Antibody Fv design against a cytoplasmic protein

The target was a cytoplasmic protein from Bacteria candidate phyla, or possibly one domain of it.

Target sequence: MPDRFFIGSCNLDLHVDSCQSLKDKRRIITSLKEKVKNRYNVAMCEFGDLSLWQRTRLGVVTCGNNKQHVDSSLKAVLDYIRKFRAISVVDFDIHVS

Starting Fv, numbered sequentially along each chain: VH: QVQLQESGPGLVKPSETLSLTCTVSGFSIHFQLFHWVRQAPGKGLEWLGVITSNGFALYNTPFTSRLTISVDTSKNQFSLKLSSVTAADTAVYYCARRTAGSRGHWGQGTLVTVSS VL: EIVLTQSPDFQSVTPKEKVTITCRASQSVFSNLHWYQQKPDQSPKLLIKHVKLNESGIPSRFSGSGSGTDFTLTINSLEAEDAATYYCQQRQEDSRTFGQGTKLEIK

Structure prediction before any mutation:
Amino acid sequence: MPDRFFIGSCNLDLHVDSCQSLKDKRRIITSLKEKVKNRYNVAMCEFGDLSLWQRTRLGVVTCGNNKQHVDSSLKAVLDYIRKFRAISVVDFDIHVS
Amino acid sequence: QVQLQESGPGLVKPSETLSLTCTVSGFSIHFQLFHWVRQAPGKGLEWLGVITSNGFALYNTPFTSRLTISVDTSKNQFSLKLSSVTAADTAVYYCARRTAGSRGHWGQGTLVTVSS
Amino acid sequence: EIVLTQSPDFQSVTPKEKVTITCRASQSVFSNLHWYQQKPDQSPKLLIKHVKLNESGIPSRFSGSGSGTDFTLTINSLEAEDAATYYCQQRQEDSRTFGQGTKLEIK
Repeated sequence: MPDRFFIGSCNLDLHVDSCQSLKDKRRIITSLKEKVKNRYNVAMCEFGDLSLWQRTRLGVVTCGNNKQHVDSSLKAVLDYIRKFRAISVVDFDIHVS
Repeated sequence: QVQLQESGPGLVKPSETLSLTCTVSGFSIHFQLFHWVRQAPGKGLEWLGVITSNGFALYNTPFTSRLTISVDTSKNQFSLKLSSVTAADTAVYYCARRTAGSRGHWGQGTLVTVSS
Repeated sequence: EIVLTQSPDFQSVTPKEKVTITCRASQSVFSNLHWYQQKPDQSPKLLIKHVKLNESGIPSRFSGSGSGTDFTLTINSLEAEDAATYYCQQRQEDSRTFGQGTKLEIK
């Protein structure tokens, strides 16, 4: 049988409420990343808008042997992130390859 | 299949407020992003803004003083108000929705003419 | 504001030919560059996201490339239904902007 290996990513564009400094933003984003990684089997990085106080871009990556399961896991992560009251998701893209 | 329908007056007088509503069929309680885009006759696309289902809005910079986007999740509607309009605001206005589970879907557009 | 300049503005094309459309940004948009298609009298449709990722249901004859400030949309074997106006869009800044458009017509 051919090997089945799928990589999924979620690209997130976030607004972070009420930050007065980069330190405030980093505290909130670090907490978000820790909570997501504790709940879901994903890797995460902050990769954009690093110098802005109220904006950031996050990448979320996971893998699996079932394309629909990888897709569903990323959708669940997105739904979980939207529950954080300090965070607004202003754009996203999910891709599974 | 999700369907979006723009509605509102086709004619607005200069200096008044342009108001449009987008009604979304195919209810979803999941995360959604709602966009407004316009296109002047014979011209290109212009992004106006986005709103989350929780009401957080982000606007294209030239419109921040004149534009309000709002959402009413109980009616599956989101709205646009553009104040102090001029002839330059004459365009086809499109609404669009994105969710985690589907490609973005656009309304068919509605022409709004700003004229005396 | 990030200005996107497309080239050409207009091109008359022959079916089965390879077509290339360029988009140049006034400053880096990294990979936050997307392509839309708008057929006459229709709403726009997303073709390609993040430079090179075809949206679901988009034929493989469409491809994208580039990074930073210079990007290309390629149609490898044009079909008659590809006659449309093509727009690039950047989402790097809150003021998300489109290019001026490139209109393709069949000869």

All structures and binding outcomes here were predicted by computation, and none was measured.

Trial 1 made light-chain Q92Y in CDR-L3, where the glutamine's backbone hydrogen-bonded to target R57. Predicted affinity decreased sharply, and the starting design remained the baseline. The variant could not be placed reliably on the target, so no contacts explained the loss, though the ring may have been too bulky.

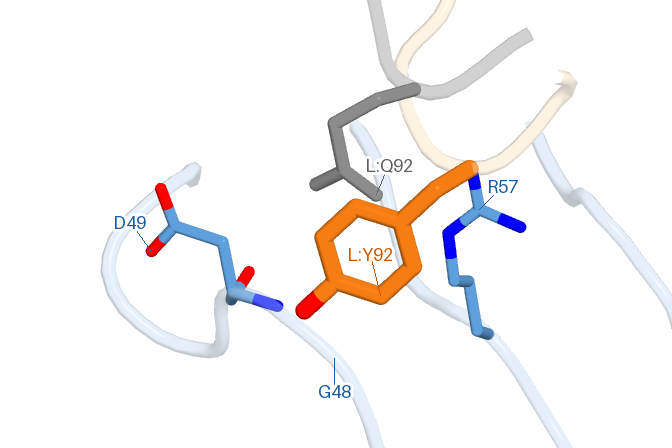
Light-chain Q92Y is shown with the old side chain in gray, the new one in orange, and target G48, D49 and R57 in blue. Here and below, any dashes link polar atoms that lie close in one sampled model; a bond that most other predictions lack is treated as absent in the text.

Trial 2 made light-chain R96Y in CDR-L3. The arginine formed a salt bridge with target D91, hydrogen-bonded to the backbone of target V90, and lay near the like-charged target R55. The variant was predicted to bind far worse and was dropped. Its binding position was uncertain, but removing a partner for target D91 was a plausible cause.

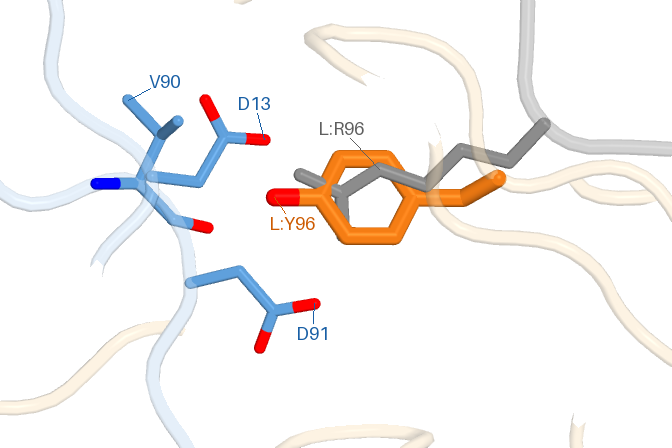
Light-chain R96Y is laid onto the earlier design's pose, beside target D13, V90 and D91.

Trial 3 made heavy-chain F56T in CDR-H2, replacing a ring that rested against target H15, S88 and V90. Predicted affinity decreased, so phenylalanine stayed. Threonine touched and hydrogen-bonded to target S88 but no longer reached H15 or V90. The polar bond probably did not repay the lost surface coverage.

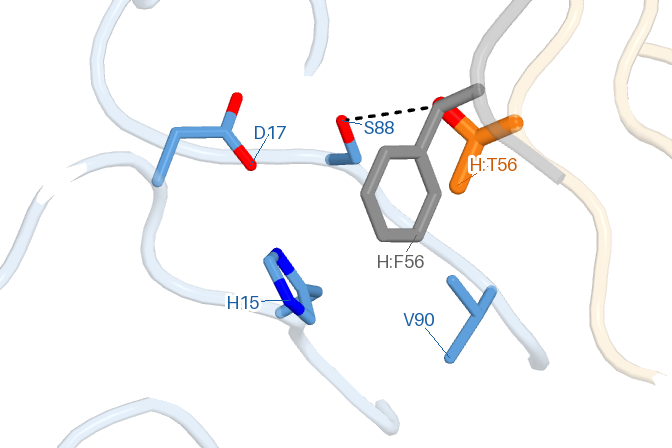
Heavy-chain F56T is shown with target H15, D17, S88 and V90.

Trial 4 made heavy-chain T99D in CDR-H3, at a residue that only grazed target F92. Predicted affinity was essentially unchanged, and the mutation was not kept. Aspartate grazed the same residue, while neighboring heavy-chain A100 gained contact with it. The added charge apparently found no partner.

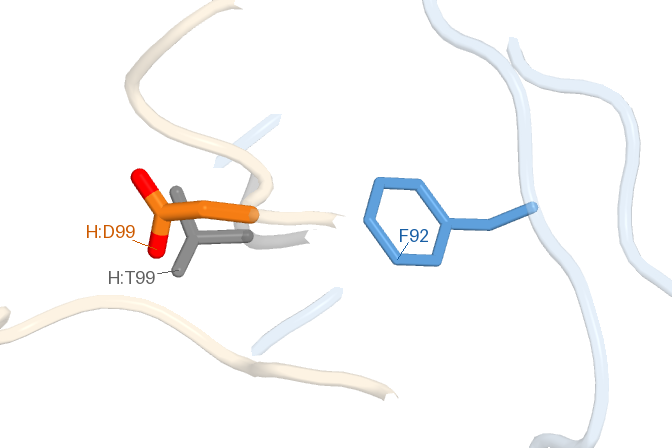
Heavy-chain T99D is shown beside target F92.

Trial 5 made heavy-chain I29Y in CDR-H1, where isoleucine hydrogen-bonded through its backbone to target R82. The variant was predicted to bind about as well, and the baseline stood. Tyrosine lacked that bond and merely brushed target D79, suggesting that neither side chain contributed much.

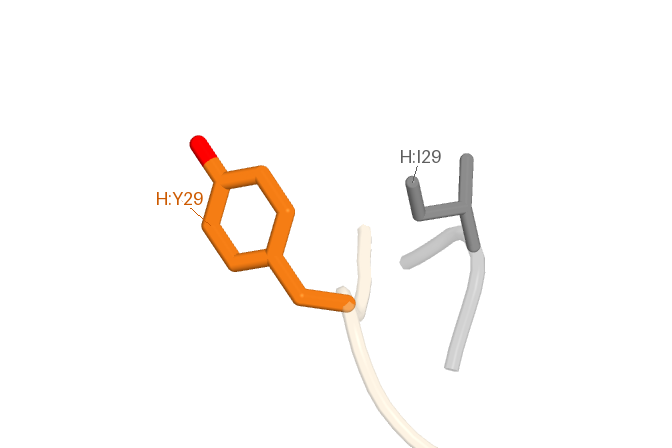
Heavy-chain I29Y is shown with the old binder laid onto the new pose and no target residue near enough to draw.

Trial 6 made light-chain L53R in CDR-L2, where leucine lay against target H95. Predicted affinity increased, and this became the baseline. Arginine kept that contact, hydrogen-bonded to target H95 and formed a salt bridge with target D93. Heavy-chain H30 also gained contact with target D79. Meanwhile, light-chain K49 and H50 lost their hydrogen bonds to the target's I94 backbone and D93, respectively, and light-chain R91 lost its salt bridge to target D91. A long, positive side chain seemed to suit this acidic strand well enough to outweigh those losses.

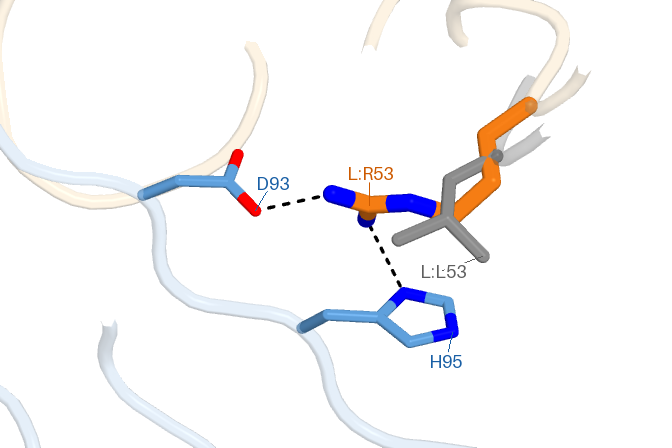
Light-chain L53R is shown with target D93 and H95.

Trial 7 made light-chain N32R in CDR-L1, where asparagine scarcely reached target R57. The variant was predicted to bind better, and the mutation was carried forward. Arginine formed a salt bridge with target D13 and lay against target R57 despite their like charges. Light-chain Q92 added a hydrogen bond to target R57, and light-chain R96 regained its salt bridge to target D91 while losing its bond to the V90 backbone. Reaching the target's D13 probably helped offset any repulsion.

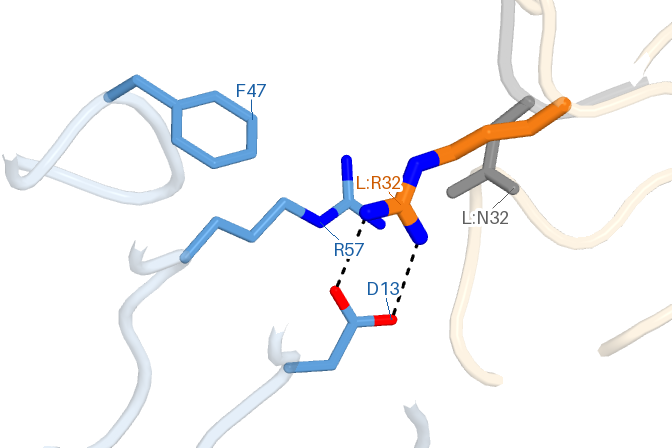
Light-chain N32R is shown with target D13, F47 and R57.

Trial 8 made heavy-chain L58Y in CDR-H2, where leucine sat against target V90. Predicted affinity decreased steeply, and leucine was retained. Tyrosine contacted target R55 instead. Light-chain K49 gained a salt bridge with target D93, and light-chain R96 gained contacts with target V90 and D91, but these did not rescue the variant. The larger, more polar ring likely could not reproduce leucine's fit against the valine.

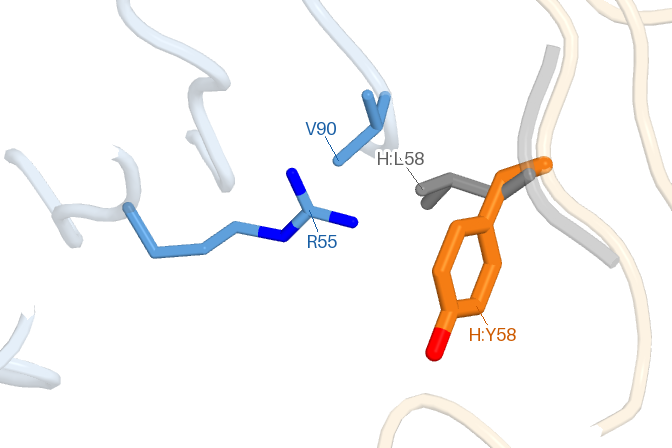
Heavy-chain L58Y is shown with target R55 and V90.

Trial 9 combined heavy-chain T52W+F56H+R98Y. In CDR-H2, T52 skimmed target V89 and F56 covered target H15, S88 and V90. In CDR-H3, R98 formed a salt bridge with target D91, lay against target F92 and hydrogen-bonded to its backbone. The combination was predicted to bind far worse and was discarded. No dependable arrangement of the complex emerged. Losing the arginine's contacts may have mattered, but the mutations' effects could not be separated.

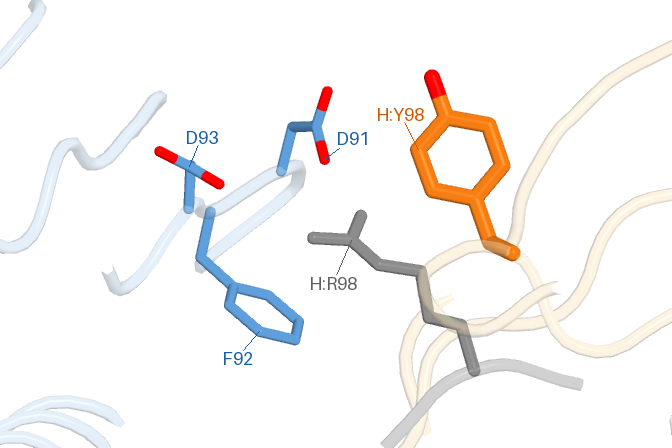
Heavy-chain R98Y is laid onto the earlier design's pose, beside target D91, F92 and D93.

Trial 10 made light-chain R53K, replacing the arginine that paired with target D93 and both touched and hydrogen-bonded to target H95. Predicted affinity decreased greatly, so arginine stayed. Lysine kept only the packing against target H95. Light-chain K49 took up the salt bridge to target D93, while target D91 gained contact with heavy-chain L33 and lost its salt bridge to light-chain R96. Positive charge alone appeared insufficient, probably because arginine's broad guanidinium group could bond to both partners at once.

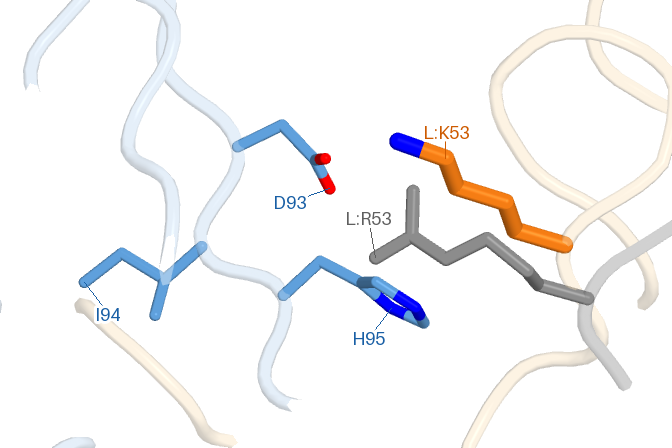
Light-chain R53K is shown with target D93, I94 and H95.

Trial 11 combined heavy-chain S53D+F56Y+G101N. In CDR-H2, S53 had no consistent target contact and F56 covered target H15, S88 and V90, while G101 in CDR-H3 just brushed target K75. Predicted affinity increased, and all three mutations entered the baseline. Aspartate formed a salt bridge with target R82, tyrosine preserved the ring's contacts and hydrogen-bonded to target H15, and asparagine touched and hydrogen-bonded to target K75. Adding polar partners without giving up packing was the likely benefit, although no single mutation could be credited.

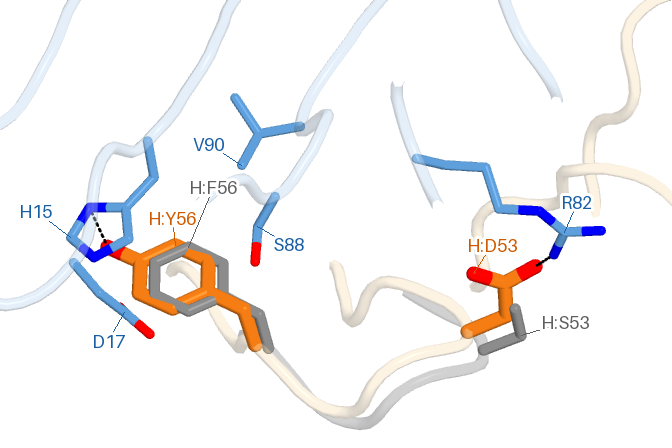
Heavy-chain F56Y and S53D are shown with target H15, D17, R82, S88 and V90.

Trial 12 made light-chain R96Y on this baseline, where the arginine formed a salt bridge with target D91. The variant was predicted to bind worse and was set aside. Tyrosine hydrogen-bonded to the backbone of target V90, light-chain R32 and R91 paired with target D91, and light-chain Q92 lost its backbone bond to target R57. The substitute salt bridges may explain why the penalty was milder than in trial 2.

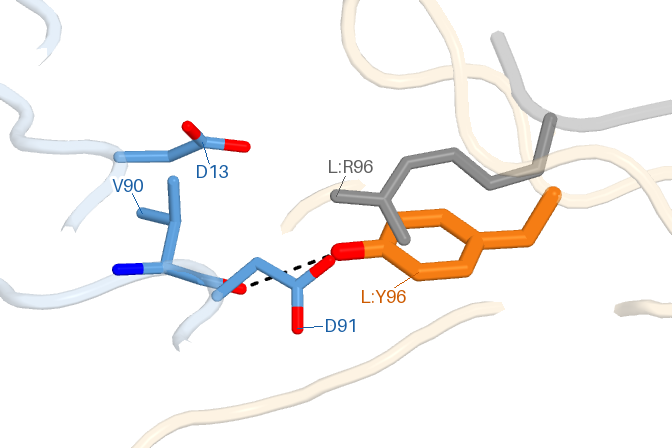
Light-chain R96Y is shown with target D13, V90 and D91.

Trial 13 made heavy-chain R98G, removing the CDR-H3 side chain that engaged target D91 and F92. A large decrease in predicted affinity followed, and the baseline held. Glycine made no lasting contact, and heavy-chain I29 and H30 lost their contacts with target R82 and D79, respectively. New bonds from heavy-chain N101 to the target's I94 backbone and from light-chain R91 to target D91 did not compensate. The arginine therefore seemed to be an anchor that also helped seat CDR-H1.

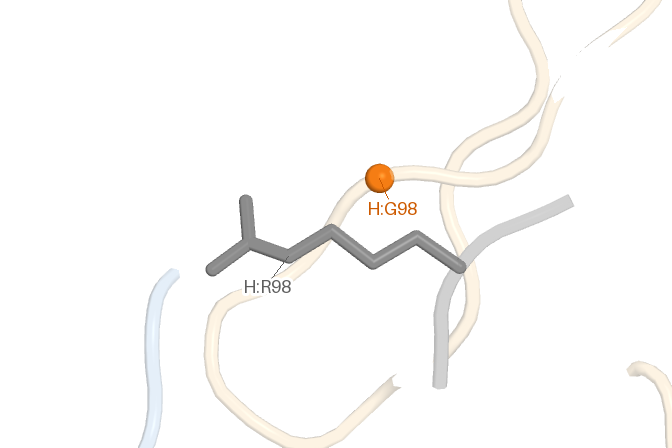
Heavy-chain R98G is shown with the old binder laid onto the new pose and no target residue near enough to draw.

Trial 14 made heavy-chain A100I in CDR-H3, where alanine touched target K75 and F92. Predicted affinity stayed about level, and alanine was kept. Isoleucine additionally reached target L78, but heavy-chain N101 lost its packing against target K75, so the gain and loss may have canceled.

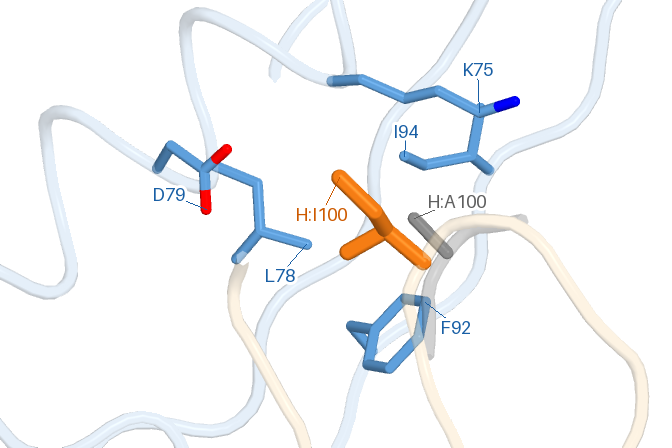
Heavy-chain A100I is shown with target K75, L78, D79, F92 and I94.

Trial 15 made heavy-chain T99D again, with threonine still only grazing target F92. This time the variant was predicted to bind worse, and it was rejected. Aspartate made the same marginal contact, but its surroundings changed. Heavy-chain L33, A100 and N101 gained contacts with target D91, I94 and D71, respectively, while heavy-chain I29, H30 and F31 lost contacts with target R82 or D79. A shift in CDR-H3 may have loosened CDR-H1 from the target helix, and the contrast with trial 4 suggested that the effect depended on the other mutations present.

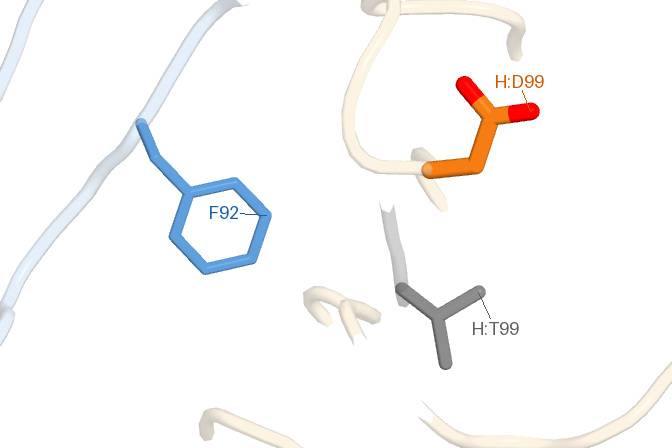
Heavy-chain T99D is shown next to target F92.

The best design was the one from trial 11, carrying light-chain N32R+L53R and heavy-chain S53D+F56Y+G101N. It was predicted to bind far better than the starting Fv, and its interface was modelled with confidence.

Final Fv: VH: QVQLQESGPGLVKPSETLSLTCTVSGFSIHFQLFHWVRQAPGKGLEWLGVITDNGYALYNTPFTSRLTISVDTSKNQFSLKLSSVTAADTAVYYCARRTANSRGHWGQGTLVTVSS VL: EIVLTQSPDFQSVTPKEKVTITCRASQSVFSRLHWYQQKPDQSPKLLIKHVKRNESGIPSRFSGSGSGTDFTLTINSLEAEDAATYYCQQRQEDSRTFGQGTKLEIK

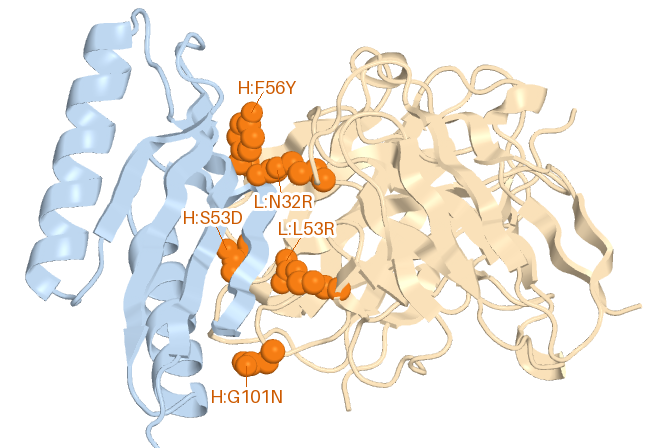
The whole final complex is shown with the target in pale blue, the binder in pale orange, and side chains that differ from the start as orange spheres.

Overall, the predictions favored arginines facing the target's acidic strand residues: heavy-chain R98 and light-chain R96 at target D91, light-chain R53 at target D93 and nearby H95, and light-chain R32 at target D13. Around target V90, they favored leucine at heavy-chain 58 and phenylalanine or tyrosine at heavy-chain 56. Heavy-chain D53 and N101 supplied polar partners for target R82 and K75 on the helix, though they were supported only together with heavy-chain Y56. Heavy-chain F31 and L33 covered the hydrophobic surface around target F92, and light-chain D94 paired with target R55, but none of these was varied.

The predictions disfavored replacing heavy-chain R98 or light-chain R96, and even exchanging light-chain R53 for lysine. They also went against tyrosine at heavy-chain 58 or light-chain 92, threonine at heavy-chain 56, and, in the final design, aspartate at heavy-chain 99. Extra bulk at heavy-chain 29 or 100 brought no predicted benefit.